# Side-chain swaps in a minibinder for a FeoA-like domain protein

A protein surface that mixes oily side chains, charges and exposed backbone poses a chemical problem: a binder must cover the hydrophobic parts without stranding polar groups that lose their water. The site considered here, on a bacterial ferrous iron transporter FeoA-like domain-containing protein, is such a surface.

Target sequence: MLSQKAEEILELLWVTTQEEPGQTVELKNEEYSPESPEIEELSKLGFVKYEGKNLVLQGEGLKEAESVVRRHRLAERLMIDVFDIREGFMEENACRFEHLLREEVEENVCTLLGHPRECPHGKPIPIGPCCKRTTYEVKSAVLSLCELSPGHRGRVAYLRTGNSQRLQKLLTLGILPGVEVEMLQRFPSFVFRIGHSQMAVDREMAEGIHIRRQLVNREERS

The binder is a three-helix miniprotein of 64 residues.

Starting sequence: MTLAERRRQFVDLLTELFVKTRGVTPAEARESAEEIFDYLIPGASPEQQDRVIESLREAVRRNQ

This is the structural model for those sequences.
């Protein structure tokens, strides 16, 4: 696992070289000394090299830098969309949340947020394996709550609401990925059950709730 | 500090934040905060859990 300073360098390199083509990174101050332990760490792993005075990504360093940027930008979305932590705090606190977002937790966060494509600052969020799987599976196995017939069951696969306000309202209602839902009614509003609670939402909200249909055949098992 | 104690602190803080920022009842806020903790936080290290809790504490303070 890389040190935090090594990850900061990878993030700088990604943003500078991948999002602004033709830009390079020259280490100019004591915080990024060519002889620093974090540069040595990255070079020893084969993630970076010098081309003249410029530090560049190489080999698996490109993928590692992409992962760092993805985690950072997902953390920003998480702070705003789920925790209501805005302005002033975001840069300072994204670092704290970034380390939360490793492996399984990263995918859970991405899924909870609906596989977002942009951070709060409009910068792209690099896609991850869960995003690729969801895109493919959605077309074949997942439907919106609007499409789930009364009497049918499923589990929330992900939420995709188009804005933070709708997402926050769904979270307040306890609607999260993995929650089991029973559809009760589609007109005049969408009524469904979660646990012992019965809830109603309008069409716009229901369109943002994506359900993986129940697969258990009770007749065969009873 | 134990995971159970971290859960209690996290839920208490996020409940307070949600009541202030979302205008929901304390019971609704608590239920949501509990589900968010259980979904996101146990997979993280104790150090990261503590950092998140501290961030929530600062967020609550600024919304007073």
């Amino acid at each position: 696992m890389l040190s935090q300073k090594a990850e900061e360098i990878l993030e700088l390199l990604w943003v500078t070289t991948q999002e602004e083509p033709g830009q390079t990174v020259e280490l100019k101050n004591e915080e990024y000394s060519p002889e620093s332990p974090e540069i040595e760490e990255l070079s020893k792993l084969g993630f970076v090299k010098y081309e003249g005075k410029n530090l560049v990504l190489q080999g698996e360093g490109l993928k590692e830098a992409e992962s760092v940027v993805r985690r950072h930008r997902l953390a920003e979305r998480l702070m705003i969309d789920v925790f209501d932590i805005r302005e002033g705090f975001m840069e300072e606190n994204a670092c704290r949340f970034e380390h939360l977002l490793r492996e399984e937790v990263e995918e859970n966060v991405c899924t909870l947020l609906g596989h977002p494509r942009e951070c709060p600052h409009g910068k792209p969020i690099p896609i991850g394996p869960c995003c690729k799987r969801t895109t493919y599976e959605v077309k074949s196995a997942v439907l919106s709550l609007c499409e789930l017939s009364p009497g049918h069951r499923g589990r929330v696969a992900y939420l995709r609401t188009g804005n933070s306000q709708r997402l926050q309202k769904l979270l307040t209602l306890g609607i999260l990925p993995g929650v089991e839902v029973e559809m009760l009614q589609r007109f005049p509003s969408f009524v469904f059950r979660i646990g012992h609670s019965q809830m109603a939402v309008d069409r716009e909200m229901a369109e943002g709730i994506h359900i993986r249909r129940q697969l258990v055949n009770r007749e065969e098992r009873s | 500090m134990t995971l159970a104690e971290r859960r209690r602190q996290f839920v208490d803080l996020l409940t307070e934040l949600f009541v202030k920022t979302r205008g929901v009842t304390p019971a609704e806020a608590r239920e949501s905060a509990e589900e968010i903790f259980d979904y996101l936080i146990p997979g993280a290290s104790p150090e990261q859990q503590d950092r998140v809790i501290e961030s929530l504490r600062e967020a609550v303070r600024r919304n007073q």

All structures and effects on binding described here are computed, and none has been tested by experiment. Each trial makes one or more swaps in the baseline, the best design so far, and is judged against it.

## Trial 1: Gln48 to His

Swapping binder Gln48 to His leaves predicted binding about the same. In helix 3, the glutamine rests against target His99. Histidine keeps that contact, hydrogen-bonds to the His99 backbone and reaches target Arg102. The additions bring no clear advantage, so Gln48 stays.

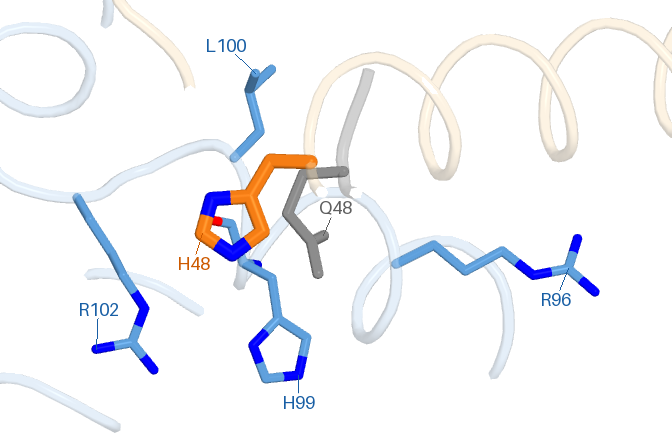
Gln48 to His, with the old side chain gray, the new one orange, and target Arg96, His99, Leu100 and Arg102 blue. Each close-up shows one of several predicted models, with close polar atoms joined by dashes; some don't hold up in repeat predictions, and the text doesn't count them.

## Trial 2: Phe18 to Ala and Ser32 to Gln

Together, Phe18 to Ala and Ser32 to Gln come out behind in the prediction. Phe18 in binder helix 1 covers target Val82 and Phe83, while Ser32 in helix 2 hydrogen-bonds to the backbone of target Leu171. The variant cannot be placed reliably. Lost aromatic packing or crowding by glutamine could be responsible.

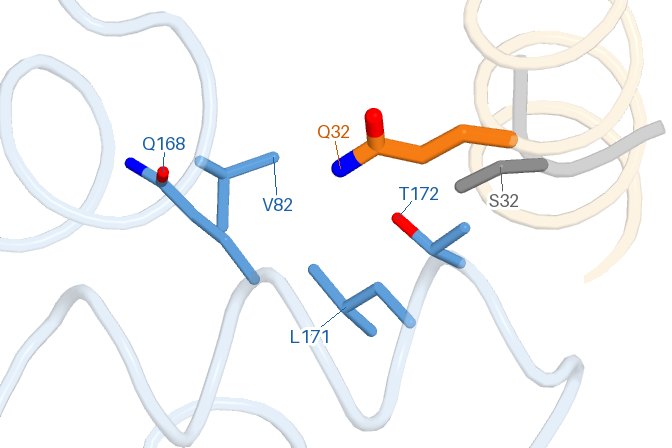
Ser32 to Gln beside target Val82, Gln168, Leu171 and Thr172.

## Trial 3: Leu56 to Phe

With Leu56 swapped to Phe, the modelled interface holds level. This helix 3 leucine touches target Phe83, and the larger ring also reaches target Phe97. Neighbouring contacts shift both ways: binder Leu17 gains target Phe83, for example, while binder Phe10 loses it. Gains and losses may cancel, and Leu56 remains.

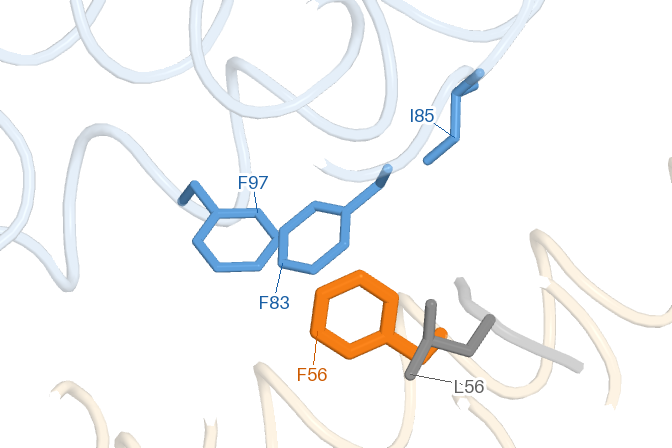
Leu56 to Phe with target Phe83, Ile85 and Phe97.

## Trial 4: Arg62 to Phe

Arg62 to Phe is predicted to impair binding. Near the end of binder helix 3, arginine lies against target Phe89. Another aromatic ring might seem a natural partner, but no dependable complex emerges. The position may prefer a flexible, charged side chain, and the baseline keeps it.

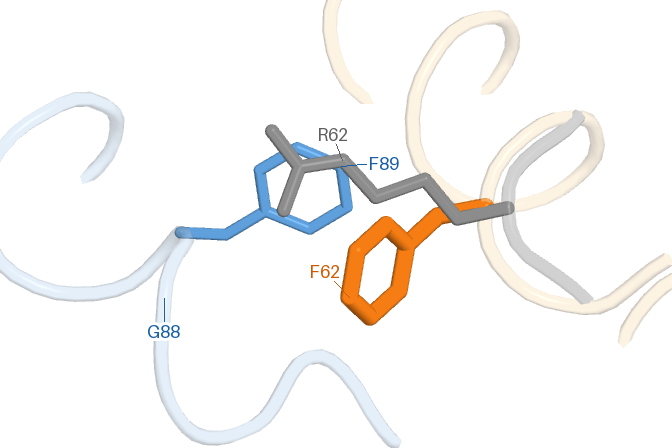
Arg62 to Phe, overlaid on the baseline pose, near target Gly88 and Phe89.

## Trial 5: Arg22 to Met and Ala44 to Lys

When Arg22 becomes Met and Ala44 becomes Lys, the modelled interface deteriorates. From binder helix 1, Arg22 hydrogen-bonds to target Thr172 and the backbones of Val82 and Gln168. Ala44, in a binder loop, only grazes target Leu100 and Val105. Methionine's side chain cannot donate those bonds, a plausible cause, although the variant's placement is uncertain and neither swap is isolated.

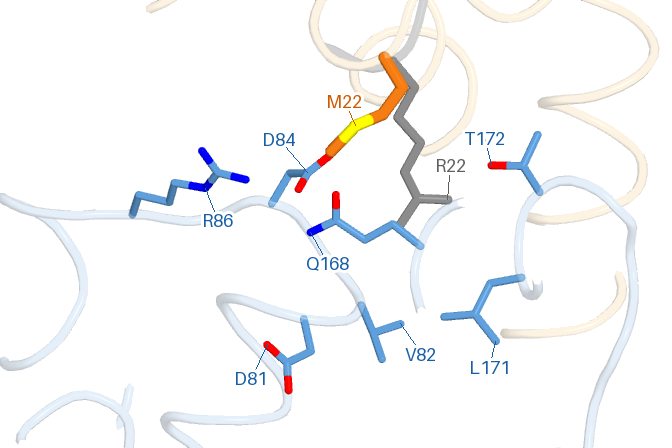
Arg22 to Met, overlaid on the baseline pose, near target Val82, Asp84, Gln168 and Thr172.

## Trial 6: Tyr39 to Leu

The prediction puts Tyr39 to Leu behind the baseline. This helix 2 tyrosine nestles against target Asn108, Leu112 and Pro177 and hydrogen-bonds to the Asn108 backbone. Leucine is hydrophobic but lacks both the reach and the hydroxyl, which may explain why the variant finds no convincing fit.

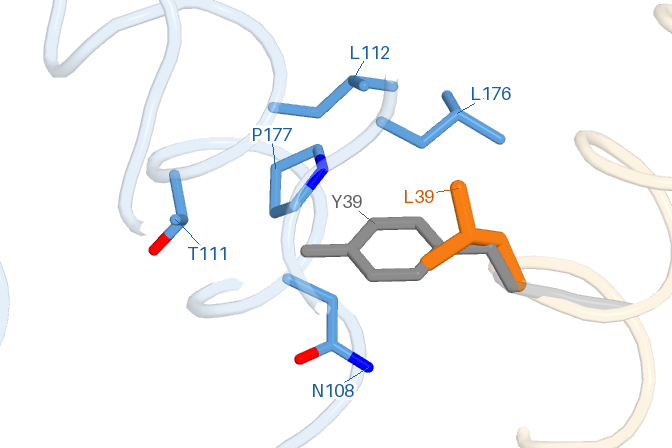
Tyr39 to Leu, overlaid on the baseline pose, near target Asn108, Leu112 and Pro177.

## Trial 7: Arg22 to Tyr and Tyr39 to Leu

Combining Arg22 to Tyr with Tyr39 to Leu is predicted to impair binding. Both original side chains hydrogen-bond to the target backbone, from different binder helices, and without them the binding geometry is unresolved. Since Leu39 is unfavourable alone, this pair says little about Tyr22.

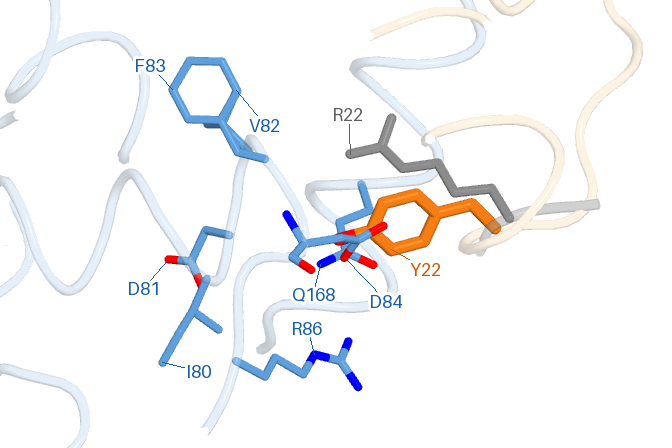
Arg22 to Tyr, overlaid on the baseline pose, near target Val82, Phe83, Asp84 and Gln168.

## Trial 8: Leu56 to Ala

Leu56 to Ala comes out roughly even in the prediction, leaving the baseline unchanged. Where leucine meets target Phe83, alanine makes no consistent contact. However, the binder also sits differently on the target, so the tie is weak evidence that leucine is dispensable in the original arrangement.

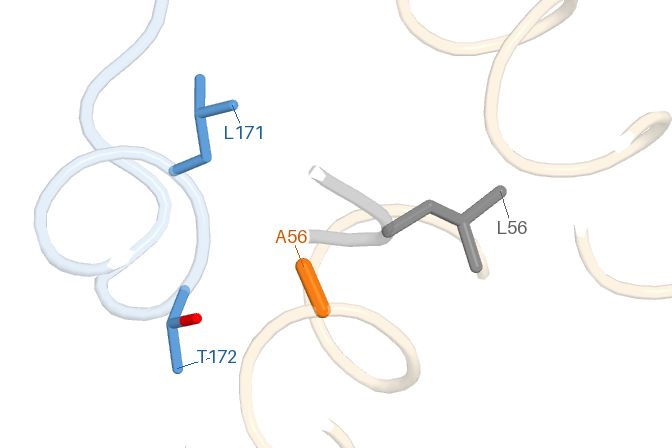
Leu56 to Ala, with the old binder overlaid on the new pose and target Leu171 and Thr172 drawn.

## Trial 9: Glu35 to Arg

Swapping Glu35 to Arg improves the modelled interface. In binder helix 2, glutamate lies against target loop residues Gly174 and Leu176. Arginine still touches Gly174 and adds a hydrogen bond to the backbone of target Thr172. Unlike glutamate, it can donate to a carbonyl oxygen, a likely source of the gain. Arg35 joins the baseline.

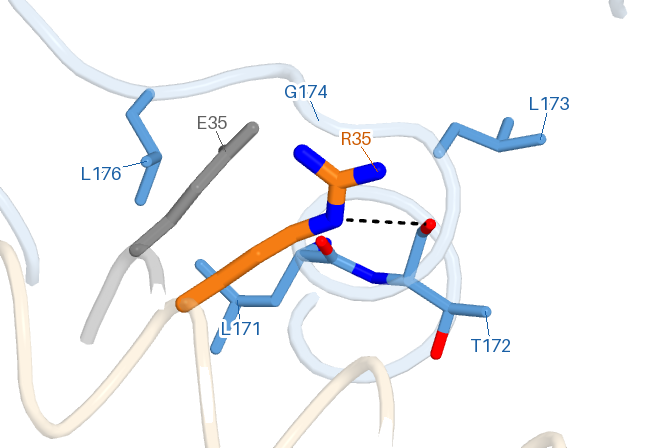
Glu35 to Arg beside target Thr172, Gly174 and Leu176.

## Trial 10: Arg22 to Tyr and Ser32 to Ala

Arg22 to Tyr with Ser32 to Ala falls far behind in the prediction. In the current baseline, binder Arg22 forms a salt bridge with target Asp84 and a hydrogen bond with Gln168, whereas binder Ser32 only brushes target Leu171 and Thr172. Arginine seems the greater loss, but a double swap without a trustworthy structure cannot settle that.

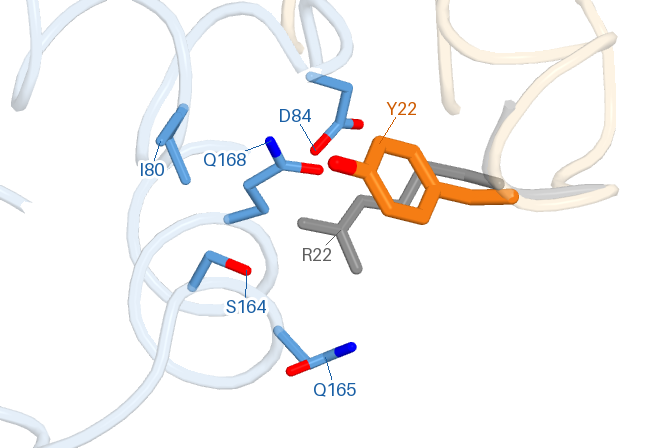
Arg22 to Tyr, overlaid on the baseline pose, near target Asp84, Gln165 and Gln168.

## Trial 11: Arg22 to Leu

On its own, Arg22 to Leu is predicted to impair binding severely. Leucine offers neither a charge for target Asp84 nor a hydrogen bond for Gln168, and the variant has no well-defined placement. A purely hydrophobic side chain appears ill suited to these polar neighbours.

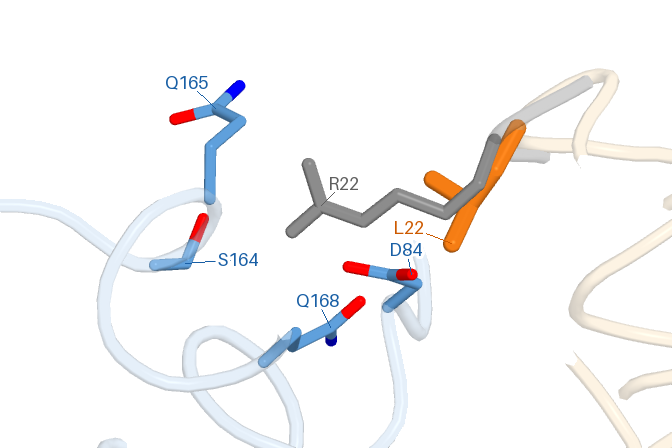
Arg22 to Leu, overlaid on the baseline pose, near target Asp84, Ser164, Gln165 and Gln168.

## Trial 12: Arg51 to Tyr

With Arg51 swapped to Tyr, the modelled interface deteriorates. This helix 3 arginine skims target Arg96 and His99, while tyrosine settles against Arg96 and Leu100. Elsewhere, binder Arg22 loses its salt bridge to target Asp84, and binder Ile36 and Gln48 lose their packing against target Phe83 and His99, respectively. The local gain seems to cost more than it returns, so Arg51 stays.

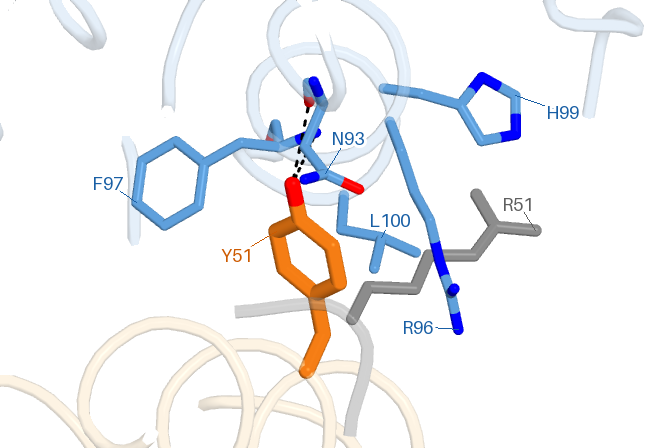
Arg51 to Tyr among target Arg96, Phe97, His99 and Leu100.

## Trial 13: Gly43 to Pro and Gln48 to Asn

Gly43 to Pro and Gln48 to Asn together come out ahead in the prediction. Glycine, in the binder loop before helix 3, hardly reaches target Val105; proline sits against it and may also stiffen the loop. Asn48 keeps the hydrogen bond to the target His99 backbone that Gln48 makes in this baseline, but gives up contact with Leu100. Binder Leu40 also gains packing against target Asn108 and Leu112. Credit cannot be divided between the swaps, and both carry forward.

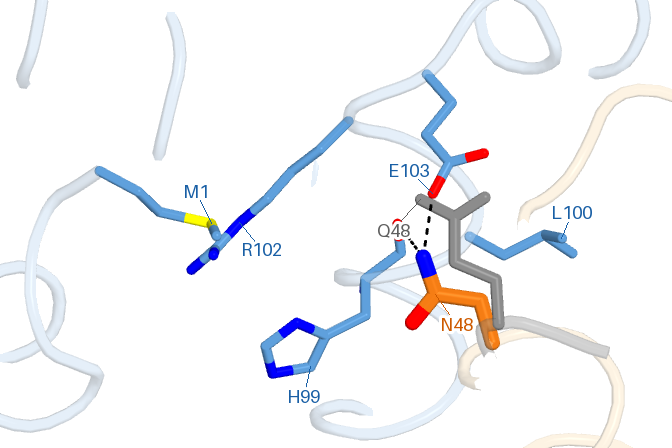
Gln48 to Asn beside target His99, Leu100, Arg102 and Glu103.

## Trial 14: Arg22 to Tyr

When Arg22 alone becomes Tyr, the modelled interface deteriorates sharply. Arginine here pairs with target Asp84 and hydrogen-bonds to Gln168 and the Val82 backbone. The variant yields no reliable complex, suggesting that a neutral hydroxyl on a rigid ring cannot replace arginine's charged, branching tip.

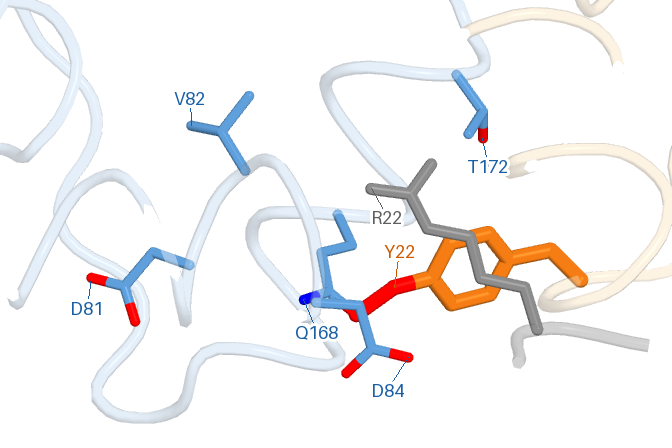
Arg22 to Tyr with target Val82, Asp84, Gln168 and Thr172.

## Trial 15: Arg62 to Lys

Arg62 to Lys makes little difference to predicted binding, and arginine is retained. Lysine lies against target Phe89 just as arginine does. Set beside the phenylalanine result, this suggests that a long, flexible, positive side chain is what suits the position.

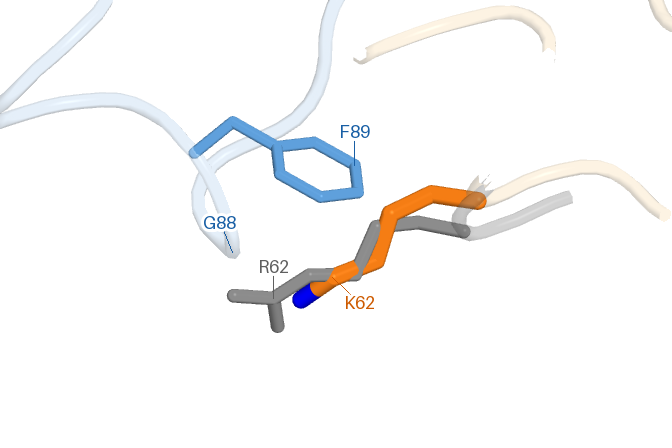
Arg62 to Lys next to target Gly88 and Phe89.

## Trial 16: Leu14 to Arg and Arg35 to Leu

Pairing Leu14 to Arg with Arg35 to Leu is predicted to impair binding greatly. In binder helix 1, Arg14 keeps leucine's contact with target Phe83 and bonds to the Val82 backbone, while binder Arg22 loses its own bond there. Leu35 still touches target Gly174 and Leu176 but forfeits the Thr172 backbone bond. Charge on a hydrophobic patch and the missing donor could each contribute; neither swap is kept.

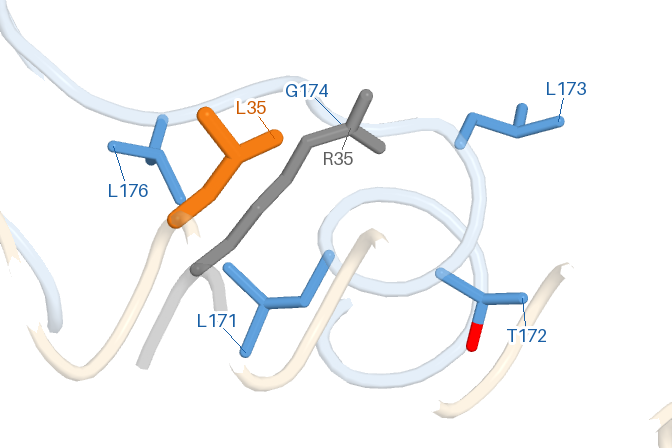
Arg35 to Leu beside target Thr172, Gly174 and Leu176.

## Trial 17: Asn48 to Asp

Asn48 to Asp is predicted to improve binding and enters the baseline. Aspartate loses the hydrogen bond to the target His99 backbone but touches both His99 and Leu100. Binder Pro43 now meets target Glu104, and binder Glu54 meets target Arg96. The negative charge might suit nearby target Arg102, but no salt bridge to it appears, and the contacts do not fully explain the gain.

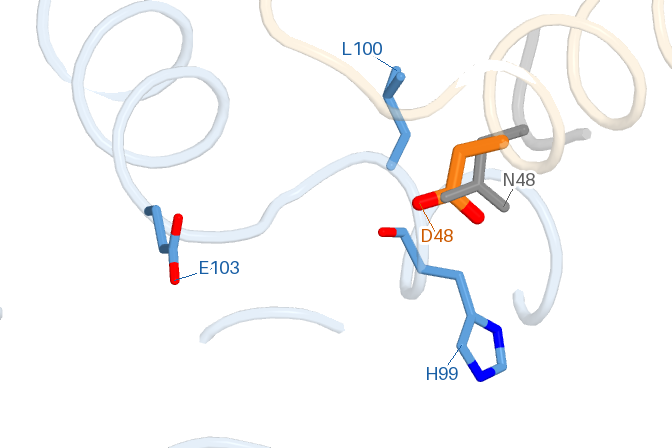
Asn48 to Asp with target His99, Leu100 and Glu103.

## The design with Arg35, Pro43 and Asp48

The best design overall differs from the start by Glu35 to Arg, Gly43 to Pro and Gln48 to Asp, the last by way of Asn. It comes out far ahead of the start in the prediction, and its interface is modelled with confidence.

Final sequence: MTLAERRRQFVDLLTELFVKTRGVTPAEARESAERIFDYLIPPASPEDQDRVIESLREAVRRNQ

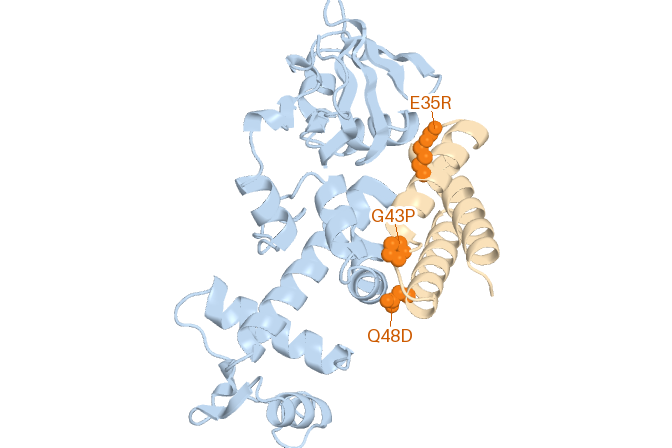
The whole final complex, with the target pale blue, the binder pale orange, and the changed side chains Arg35, Pro43 and Asp48 as orange spheres.

## What this target wants from a binder

The predictions favour a hydrophobic centre bordered by well-placed polar groups. Binder Phe10, Leu14, Phe18, Ile36, Leu40 and Leu56 gather around target Phe83, while binder Ile41 and Val52 cover target Leu100. Position 56 tolerates phenylalanine, though the extra bulk earns nothing.

The clearest preference is for arginine at binder position 22, facing target Asp84, Gln168 and the Val82 backbone. The models also favour side chains that donate hydrogen bonds to the target backbone from helix 2: Arg35 to Thr172 and Tyr39 to Asn108. Further along the binder, they prefer Pro43 against target Val105 (introduced only alongside another swap), aspartate at 48 beside target His99, and arginine or lysine at 62 against target Phe89.

On the same predicted evidence, avoid leucine or tyrosine at binder position 22, leucine at 39, tyrosine at 51 and phenylalanine at 62. Trimming Phe18 or putting a charge at 14 also looks risky, though each is seen only in a pair. An added local contact is worth judging by what happens across the rest of the modelled interface.